# Mutating a minibinder against a KTSC domain-containing protein

The target is a KTSC domain-containing protein.

Target sequence: MGRKQKNIIETNKPFSLRVIYAGGGMYEVVFAYQEIKLYQPLSNEQYREYRKLCYLYPVRAKNYLLDFINFEGTPYKRSDFEFLGKDKEPTKEMITLWQEIEKGL

Starting binder: SRERAIEFLEEIKRILEKIREEGDYEKFLRMGEDNPDHMWILLQAIKKYPDLSKEFTKLSAKYMEEGSLSEENAKRMFDIAFEVLEDVLSKLRQ

Computed backbone of the complex, before any changes:
């Protein structure tokens, strides 16, 4: 299964961050690094913002979720962890082109 | 111009038709890597269709979390995009 895991975003340390469905229409984020595992429920607004960012701005989306993890009581702090890379921004030509399209809708 | 807008949307359509002909809907999931401008425009269009956008973005988030999607889910994302694209083209040509 050589190439089917295409959306792996590089990290500065070997931590994981996952969004899971917790039932009842609610989502939570799970952070794991070494022996530490932290759970943080997401508000509807937080999940909606994450979802909107995912396709175009995946690095930003993941770092947005990471901001919610509470590291209090651990030997770590938020600044120890980061998803790396840069999201692509639209060109000014594409923004102008979208404005033309939107006018016709 | 309106003519350029239609031309660009037709380019997007040709990309999507090739994906459908090949039956490899995972290529749609990678479309943003190979054709970022085309994908950006397509995503803006999808946002104009709130119910479809909600379904599309849920599947996109699932893809990001799991690193893959079933063929059924990848095809559903594609079908949403294709339906939106055709509706936009139809509106611009009226």
């Amino acid at each position: 299964m050589g190439r089917k895991q295409k959306n792996i975003i590089e990290t500065n340390k070997p931590f994981s961050l996952r969004v899971i469905y917790a039932g009842g229409g609610m989502y939570e984020v799970v952070f794991a690094y070494q022996e530490i595992k932290l759970y943080q429920p997401l508000s509807n607004e937080q999940y909606r913002e994450y979802r909107k960012l995912c396709y175009l701005y995946p690095v930003r989306a993941k770092n947005y979720l990471l901001d919610f993890i509470n590291f209090e009581g651990t030997p770590y702090k938020r600044s120890d962890f980061e998803f790396l890379g840069k999201d692509k921004e639209p060109t000014k030509e594409m923004i102008t082109l979208w404005q033309e399209i939107e006018k016709g809708l | 111009s309106r003519e350029r807008a239609i031309e660009f949307l037709e380019e997007i359509k040709r990309i999507l038709e090739k994906i459908r002909e090949e039956g490899d809907y995972e290529k749609f999931l990678r479309m943003g890597e190979d054709n970022p401008d085309h994908m950006w425009i397509l995503l803006q269009a999808i946002k104009k269709y709130p119910d479809l956008s909600k379904e599309f973005t849920k599947l996109s988030a699932k893809y990001m979390e799991e690193g893959s999607l079933s063929e059924e889910n990848a095809k559903r994302m594609f079908d949403i995009a294709f339906e939106v694209l055709e509706d936009v083209l139809s509106k611009l040509r009226q």

Every structure and binding outcome here is computed rather than measured.

## Round 1: R4N

Binder R4, in helix 1, forms a salt bridge with target E93 and rests on target L97. Does the R4N variant represent an improvement in binding?

Prediction: No, it is neither better nor worse. Asparagine loses the salt bridge and only grazes target L97, suggesting that the charge pair contributes little. The starting design remains the parent, the best so far on which each round builds.

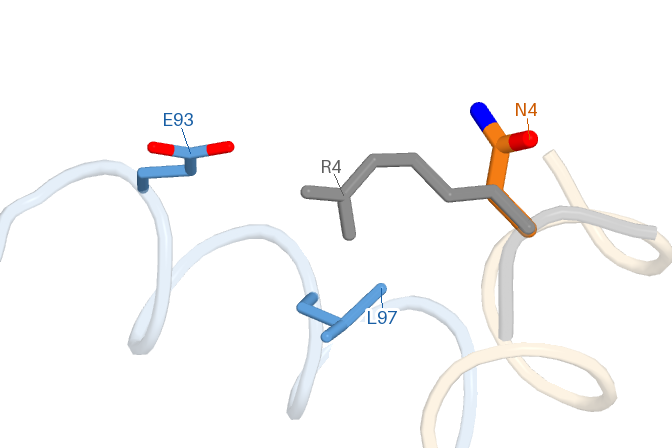
R4N beside target E93 and L97, with the old side chain gray, the new one orange and target residues blue. Only one of the repeated predictions is pictured each time, with dashes for its possible hydrogen bonds; a bond that most other predictions lack is treated as absent in the text.

## Round 2: R4I, Y63R, E66L

Binder R4 changes again, along with helix 4's Y63, which lies against target N7, and E66, which brushes target Q5. Could these mutations cost the binder some of its grip?

Prediction: Yes, the grip loosens greatly. The variant cannot be placed reliably on the target, so no contacts explain the loss. The parent stays.

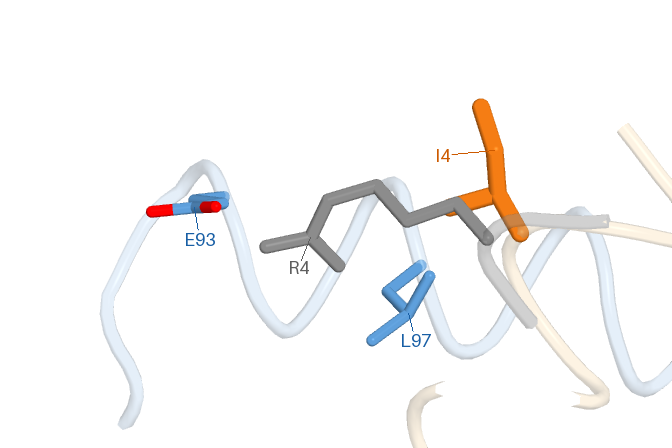
R4I near target E93 and L97, with the variant overlaid on the parent's pose.

## Round 3: S60A

Binder S60, in helix 4, sits against target Y55. How is binding affected by S60A?

Prediction: Positively, and S60A joins the parent. Alanine still touches target Y55, which gains contacts with binder Y63 and M64 and a hydrogen bond from the backbone of binder G32. Some contacts elsewhere lapse, including binder R4's salt bridge. A small nonpolar side chain probably suits the aromatic ring better than a hydroxyl does.

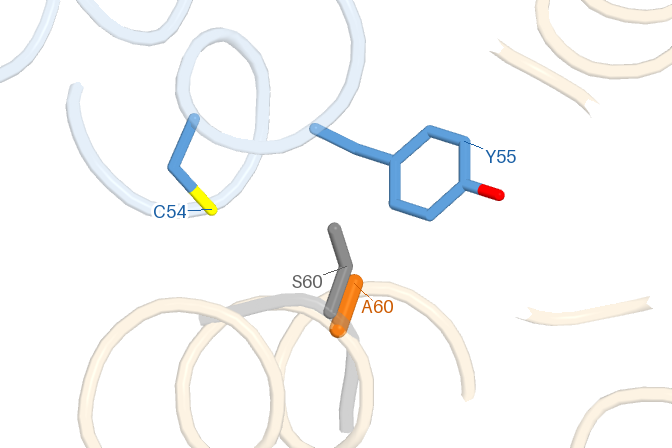
S60A beside target C54 and Y55.

## Round 4: L29A, T57G, M64K

The backbone of binder L29, in helix 2, hydrogen-bonds to target Y55. In helix 4, T57 hydrogen-bonds to target R51, and M64 touches target N7, C54, Y55 and P58. Do these mutations improve binding?

Prediction: No, they make it worse, and the parent stands. Binder A29 keeps the backbone bond, but G57 scarcely reaches target R51. Binder K64 bonds to the backbone of target Y55 while leaving target N7 and P58. Lost packing and glycine's poor helix propensity may both contribute.

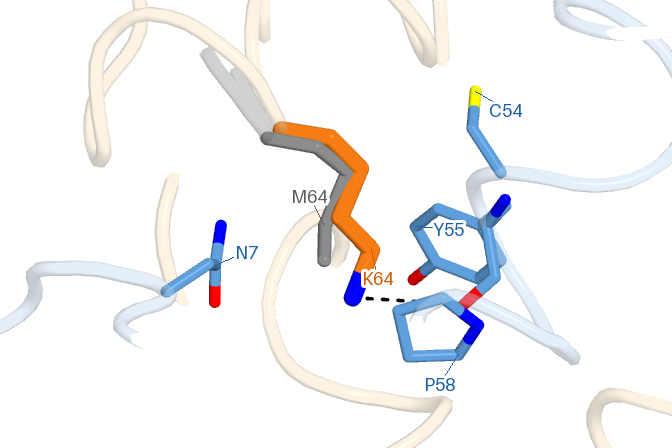
M64K among target N7, C54, Y55 and P58.

## Round 5: K54S

Binder K54, in helix 4, leans on target R51. In what direction, if any, would K54S move binding?

Prediction: It stays put, as does the parent. Serine hardly reaches target R51, but binder K58 picks up that contact, perhaps compensating.

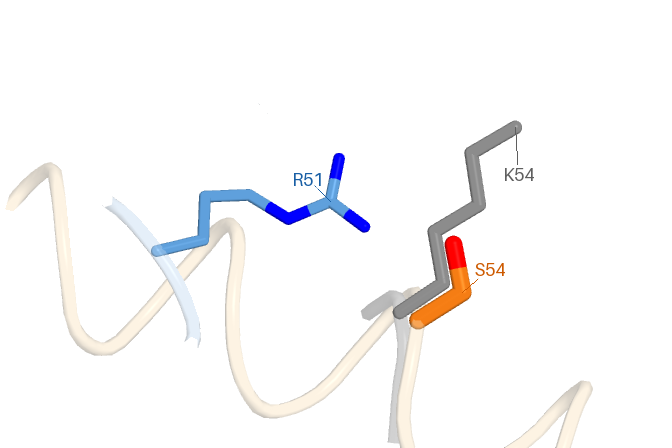
K54S beside target R51.

## Round 6: G32P, L43V, D51K

Binder G32 (helix 2) bonds through its backbone to target Y55, L43 (helix 3) touches target L56, and D51 (helix 4) has no steady partner. What do these mutations do to binding?

Prediction: They enhance it, and all three enter the parent. Binder P32 nestles against target Y55, while V43 touches both target Y55 and L56. Binder R4 regains its salt bridge, and binder E33 adds a backbone bond to target K88. A snugger nonpolar pocket for the tyrosine is plausible, though no mutation is tested alone.

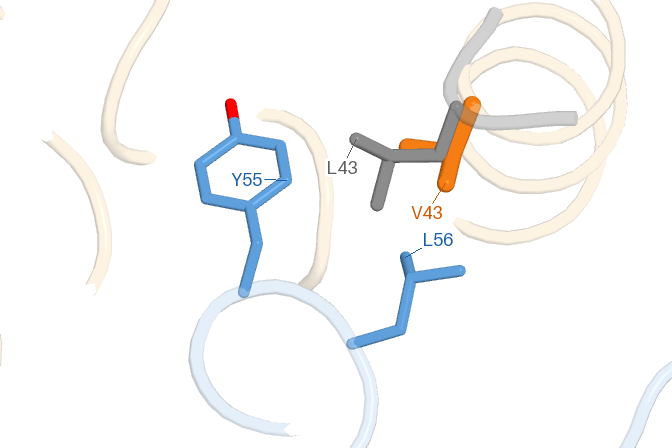
L43V beside target Y55 and L56.

## Round 7: D37N, F56H, A60L

Binder D37, in helix 3, touches target M94, while F56 and A60, in helix 4, flank target Y55. Does this variant represent an improvement?

Prediction: No, a large regression, and it is dropped. All three positions keep their partners, and binder H56 adds a hydrogen bond to target Y55. However, that tyrosine loses its bond to binder F28 and its packing with binder P32. Leucine's bulk may pry the pocket open.

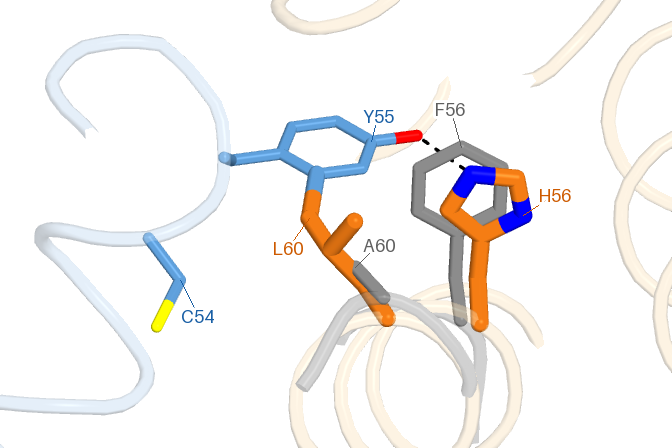
A60L and F56H beside target C54 and Y55.

## Round 8: F8V, E33D, E65P

Binder F8 (helix 1) covers target M94 and L97, and E33 (helix 2) bonds to target K88. Binder E65 (helix 4) touches target V19 and hydrogen-bonds to target Y50. Could these mutations cost some grip?

Prediction: Yes, it loosens sharply, so the parent stays. Binder D33 gains a salt bridge with target K88, but V8 loses target M94, and P65 trades its partners for target L17, R18 and K62. Proline cannot replace glutamate's hydrogen bond and may distort the helix.

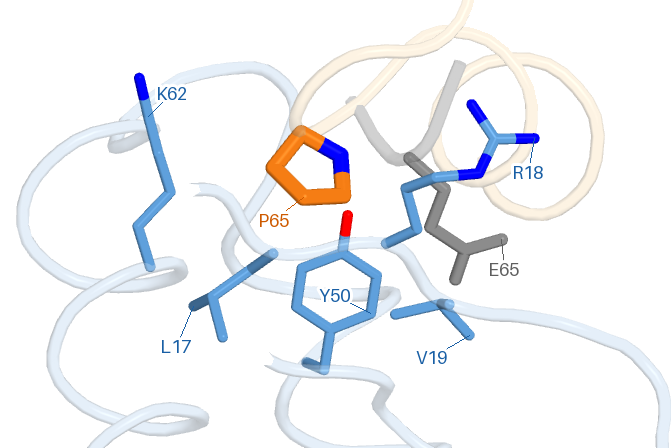
E65P near target L17, R18, V19, Y50 and K62, with the parent overlaid on the new pose.

## Round 9: P32V, Q44I, A60Y

Binder P32 and A60 both touch target Y55, and Q44, in helix 3, lies against target W98. How is binding affected by these mutations?

Prediction: Very negatively, and none is kept. Binder I44 adds target L56, and Y60 touches target C54 and Y55. Yet binder V32 loses contact, and binder F28's backbone bond disappears. As in round 7, a large residue at position 60 may crowd the pocket.

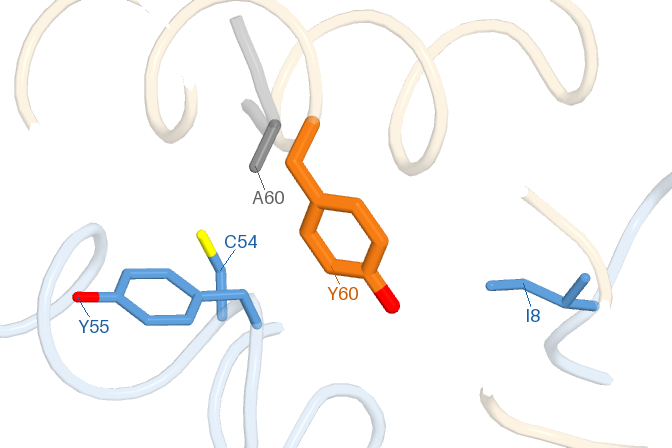
A60Y among target I8, C54 and Y55.

## Round 10: D37L, F56V, A61T

Binder D37 meets target M94, F56 meets target Y55, and A61, in helix 4, meets target R51. Do these mutations improve binding?

Prediction: No, they make it far worse, and the parent holds. Binder L37 and T61 keep their partners, but binder V56 and V43 lose target Y55, and binder T57 loses its hydrogen bond to target R51. Removing an aromatic wall of the tyrosine pocket is one likely cost.

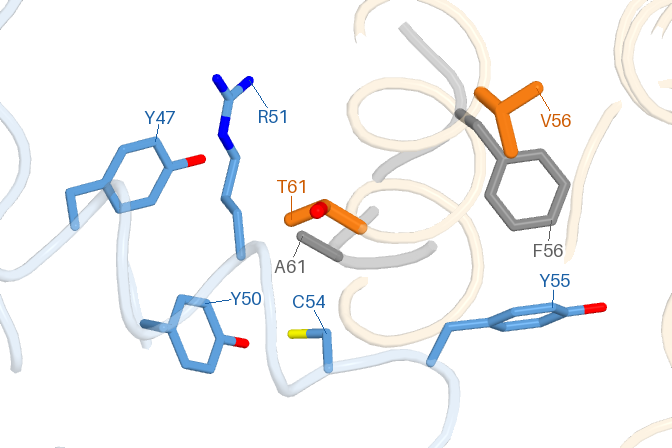
A61T and F56V near target Y47, Y50, R51, C54 and Y55.

## Round 11: K54Q, M64S, E65L

Binder K54 now only brushes target R51, M64 nests among target Y50, C54, P58, A61 and K62, and E65 bonds to target Y50. Which way, if any, would these mutations move binding?

Prediction: Steeply downward, so they are discarded. Binder Q54 has no steady contact. Binder S64 hydrogen-bonds to target Y50 but packs only against target C54, while binder L65 touches target V19, Y27 and Y50 without hydrogen bonding. Serine probably leaves methionine's niche underfilled.

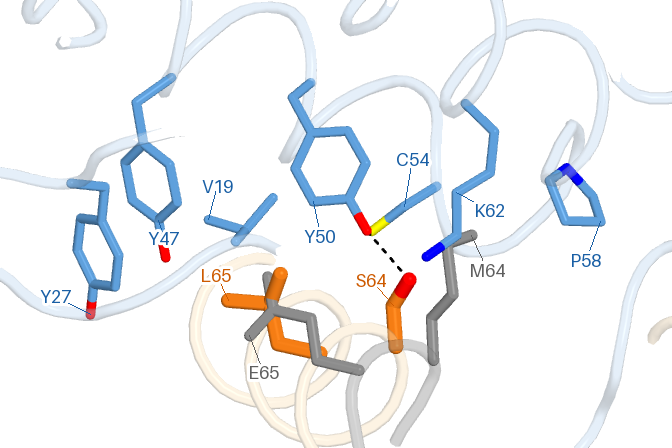
M64S and E65L among target V19, Y27, Y50, C54, P58 and K62.

## Round 12: L9K, E33M, E65K

Binder L9, in helix 1, rests on target I101, while binder E33 and E65 bond to target K88 and Y50, respectively. What do these mutations do to binding?

Prediction: They severely impair it, and the parent stays. No trustworthy pose emerges, so reasons are speculative: one lysine would face a hydrophobic patch, and the other could repel target K62.

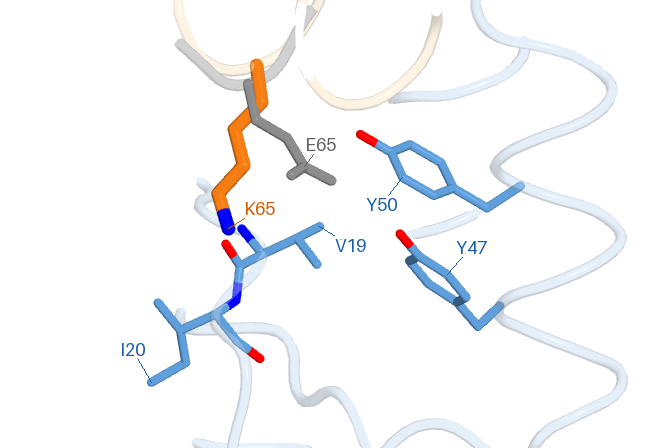
E65K near target V19, I20, Y47 and Y50, with the variant overlaid on the parent's pose.

## Round 13: E26Q, S53Y, A74K

Binder E26, S53 and A74, in helices 2, 4 and 5, have no lasting contact with the target. Does this variant represent an improvement?

Prediction: Yes, and it becomes the parent. Binder Y53 reaches target K52, while binder Q26 and K74 remain unengaged and binder L92 loses target I101. The ring may extend the interface along the lysine's hydrocarbon stem, although the added net positive charge could also matter.

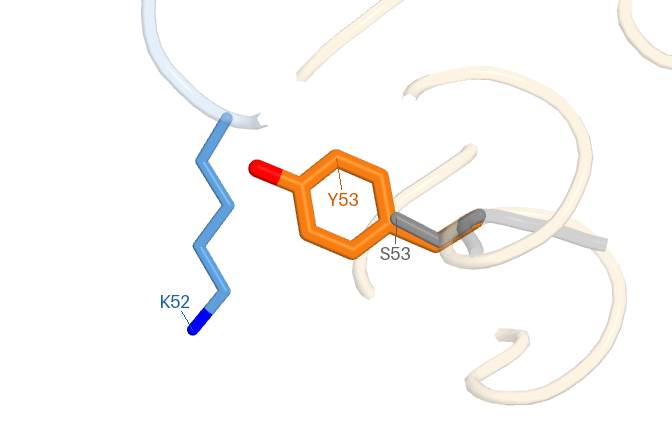
S53Y beside target K52.

## Round 14: K54R

Binder K54 still only skims target R51. Could K54R cost the binder some grip?

Prediction: No, the grip stays about as before, and the parent keeps lysine. Binder R54 gains a backbone hydrogen bond with target R51 but brings like charges together, effects that may cancel.

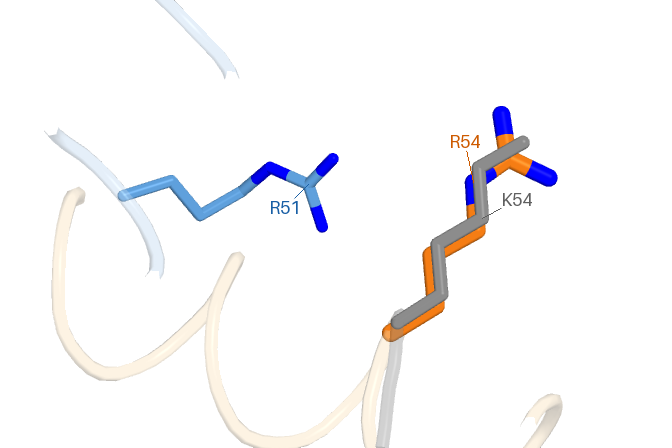
K54R beside target R51.

## Round 15: I41W, K54E, M77R

Binder I41 (helix 3) fits against target M94, W98 and I101, K54 skims target R51, and M77 (helix 5) touches target Y55. How is binding affected by these mutations?

Prediction: Negatively, leaving the parent unchanged. Binder W41 adds target L97 and a hydrogen bond to target M94's backbone, while binder E54 and R77 keep the old contacts. However, binder F8 loses target L97, L9 loses target I101, and W40 loses its bond to target Y57. Tryptophan may displace its neighbors, and arginine's charge may suit the tyrosine pocket poorly.

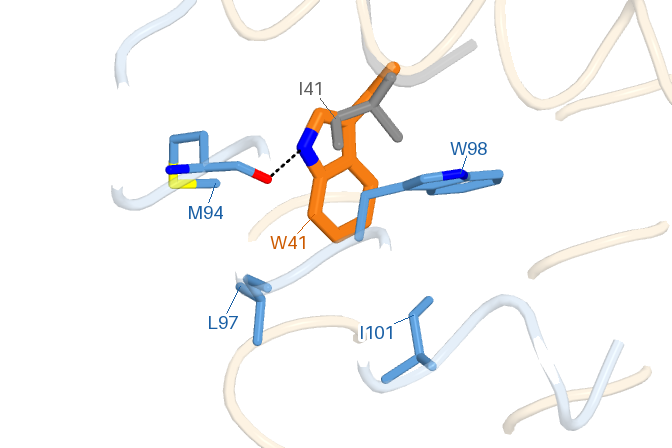
I41W among target M94, L97, W98 and I101.

## Round 16: L29V, Y53S, A60S

Binder L29 grazes target Y55, A60 sits against that same ring, and Y53 lies on target K52. Do these mutations improve binding?

Prediction: No, they make it worse and are not kept. Binder V29 still grazes target Y55, S53 loses target K52, and S60 adds a hydrogen bond to target Y55's backbone. Both serines undo mutations from favorable rounds, which fits a preference for packing over polarity at these positions.

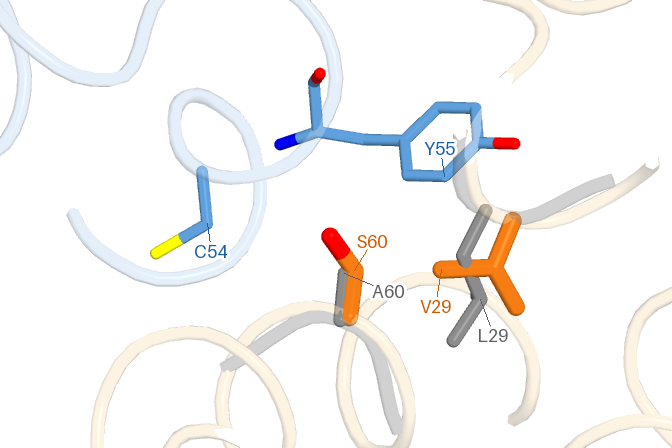
A60S and L29V beside target C54 and Y55.

## What this target wants

The best design comes from round 13 and carries E26Q, G32P, L43V, D51K, S53Y, S60A and A74K. It is predicted to bind far better than the start, with a confidently modelled interface.

Final binder: SRERAIEFLEEIKRILEKIREEGDYQKFLRMPEDNPDHMWILVQAIKKYPKLYKEFTKLAAKYMEEGSLSEENKKRMFDIAFEVLEDVLSKLRQ

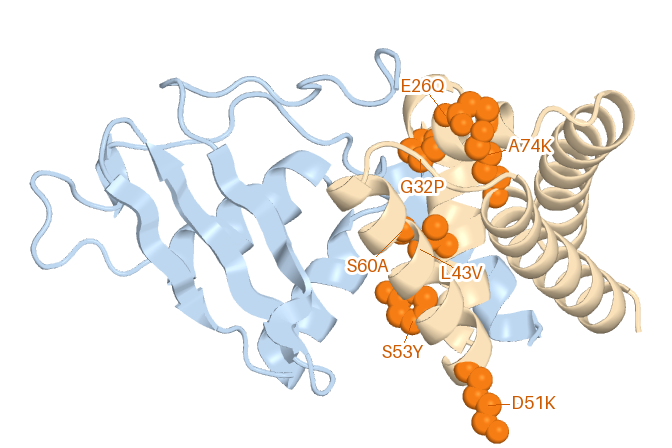
The final complex, with the target pale blue, the binder pale orange and the mutated side chains as orange spheres.

The predictions favor a close, nonpolar pocket around target Y55, built from binder F28, P32, M39, V43, F56, A60 and M77. Position 60 does best small and nonpolar, and S60A is the only gain traced to a single mutation. Variants that enlarge it or replace binder F56 fare much worse, though all carry other mutations.

They also favor covering target M94, L97, W98 and I101 with the binder's hydrophobic F8, L9, W40 and I41. Along binder helix 4, they favor aromatic Y53 on target K52, T57 hydrogen-bonded to target R51, long nonpolar M64 by target C54 and P58, and acidic E65 paired with target Y50 and K62. Binder positions 4 and 54 tolerate the single mutations tried.

The likely things to avoid are overfilling snug sites, shrinking well-packed side chains and putting charge on hydrophobic patches. An added hydrogen bond seems not to repay lost packing.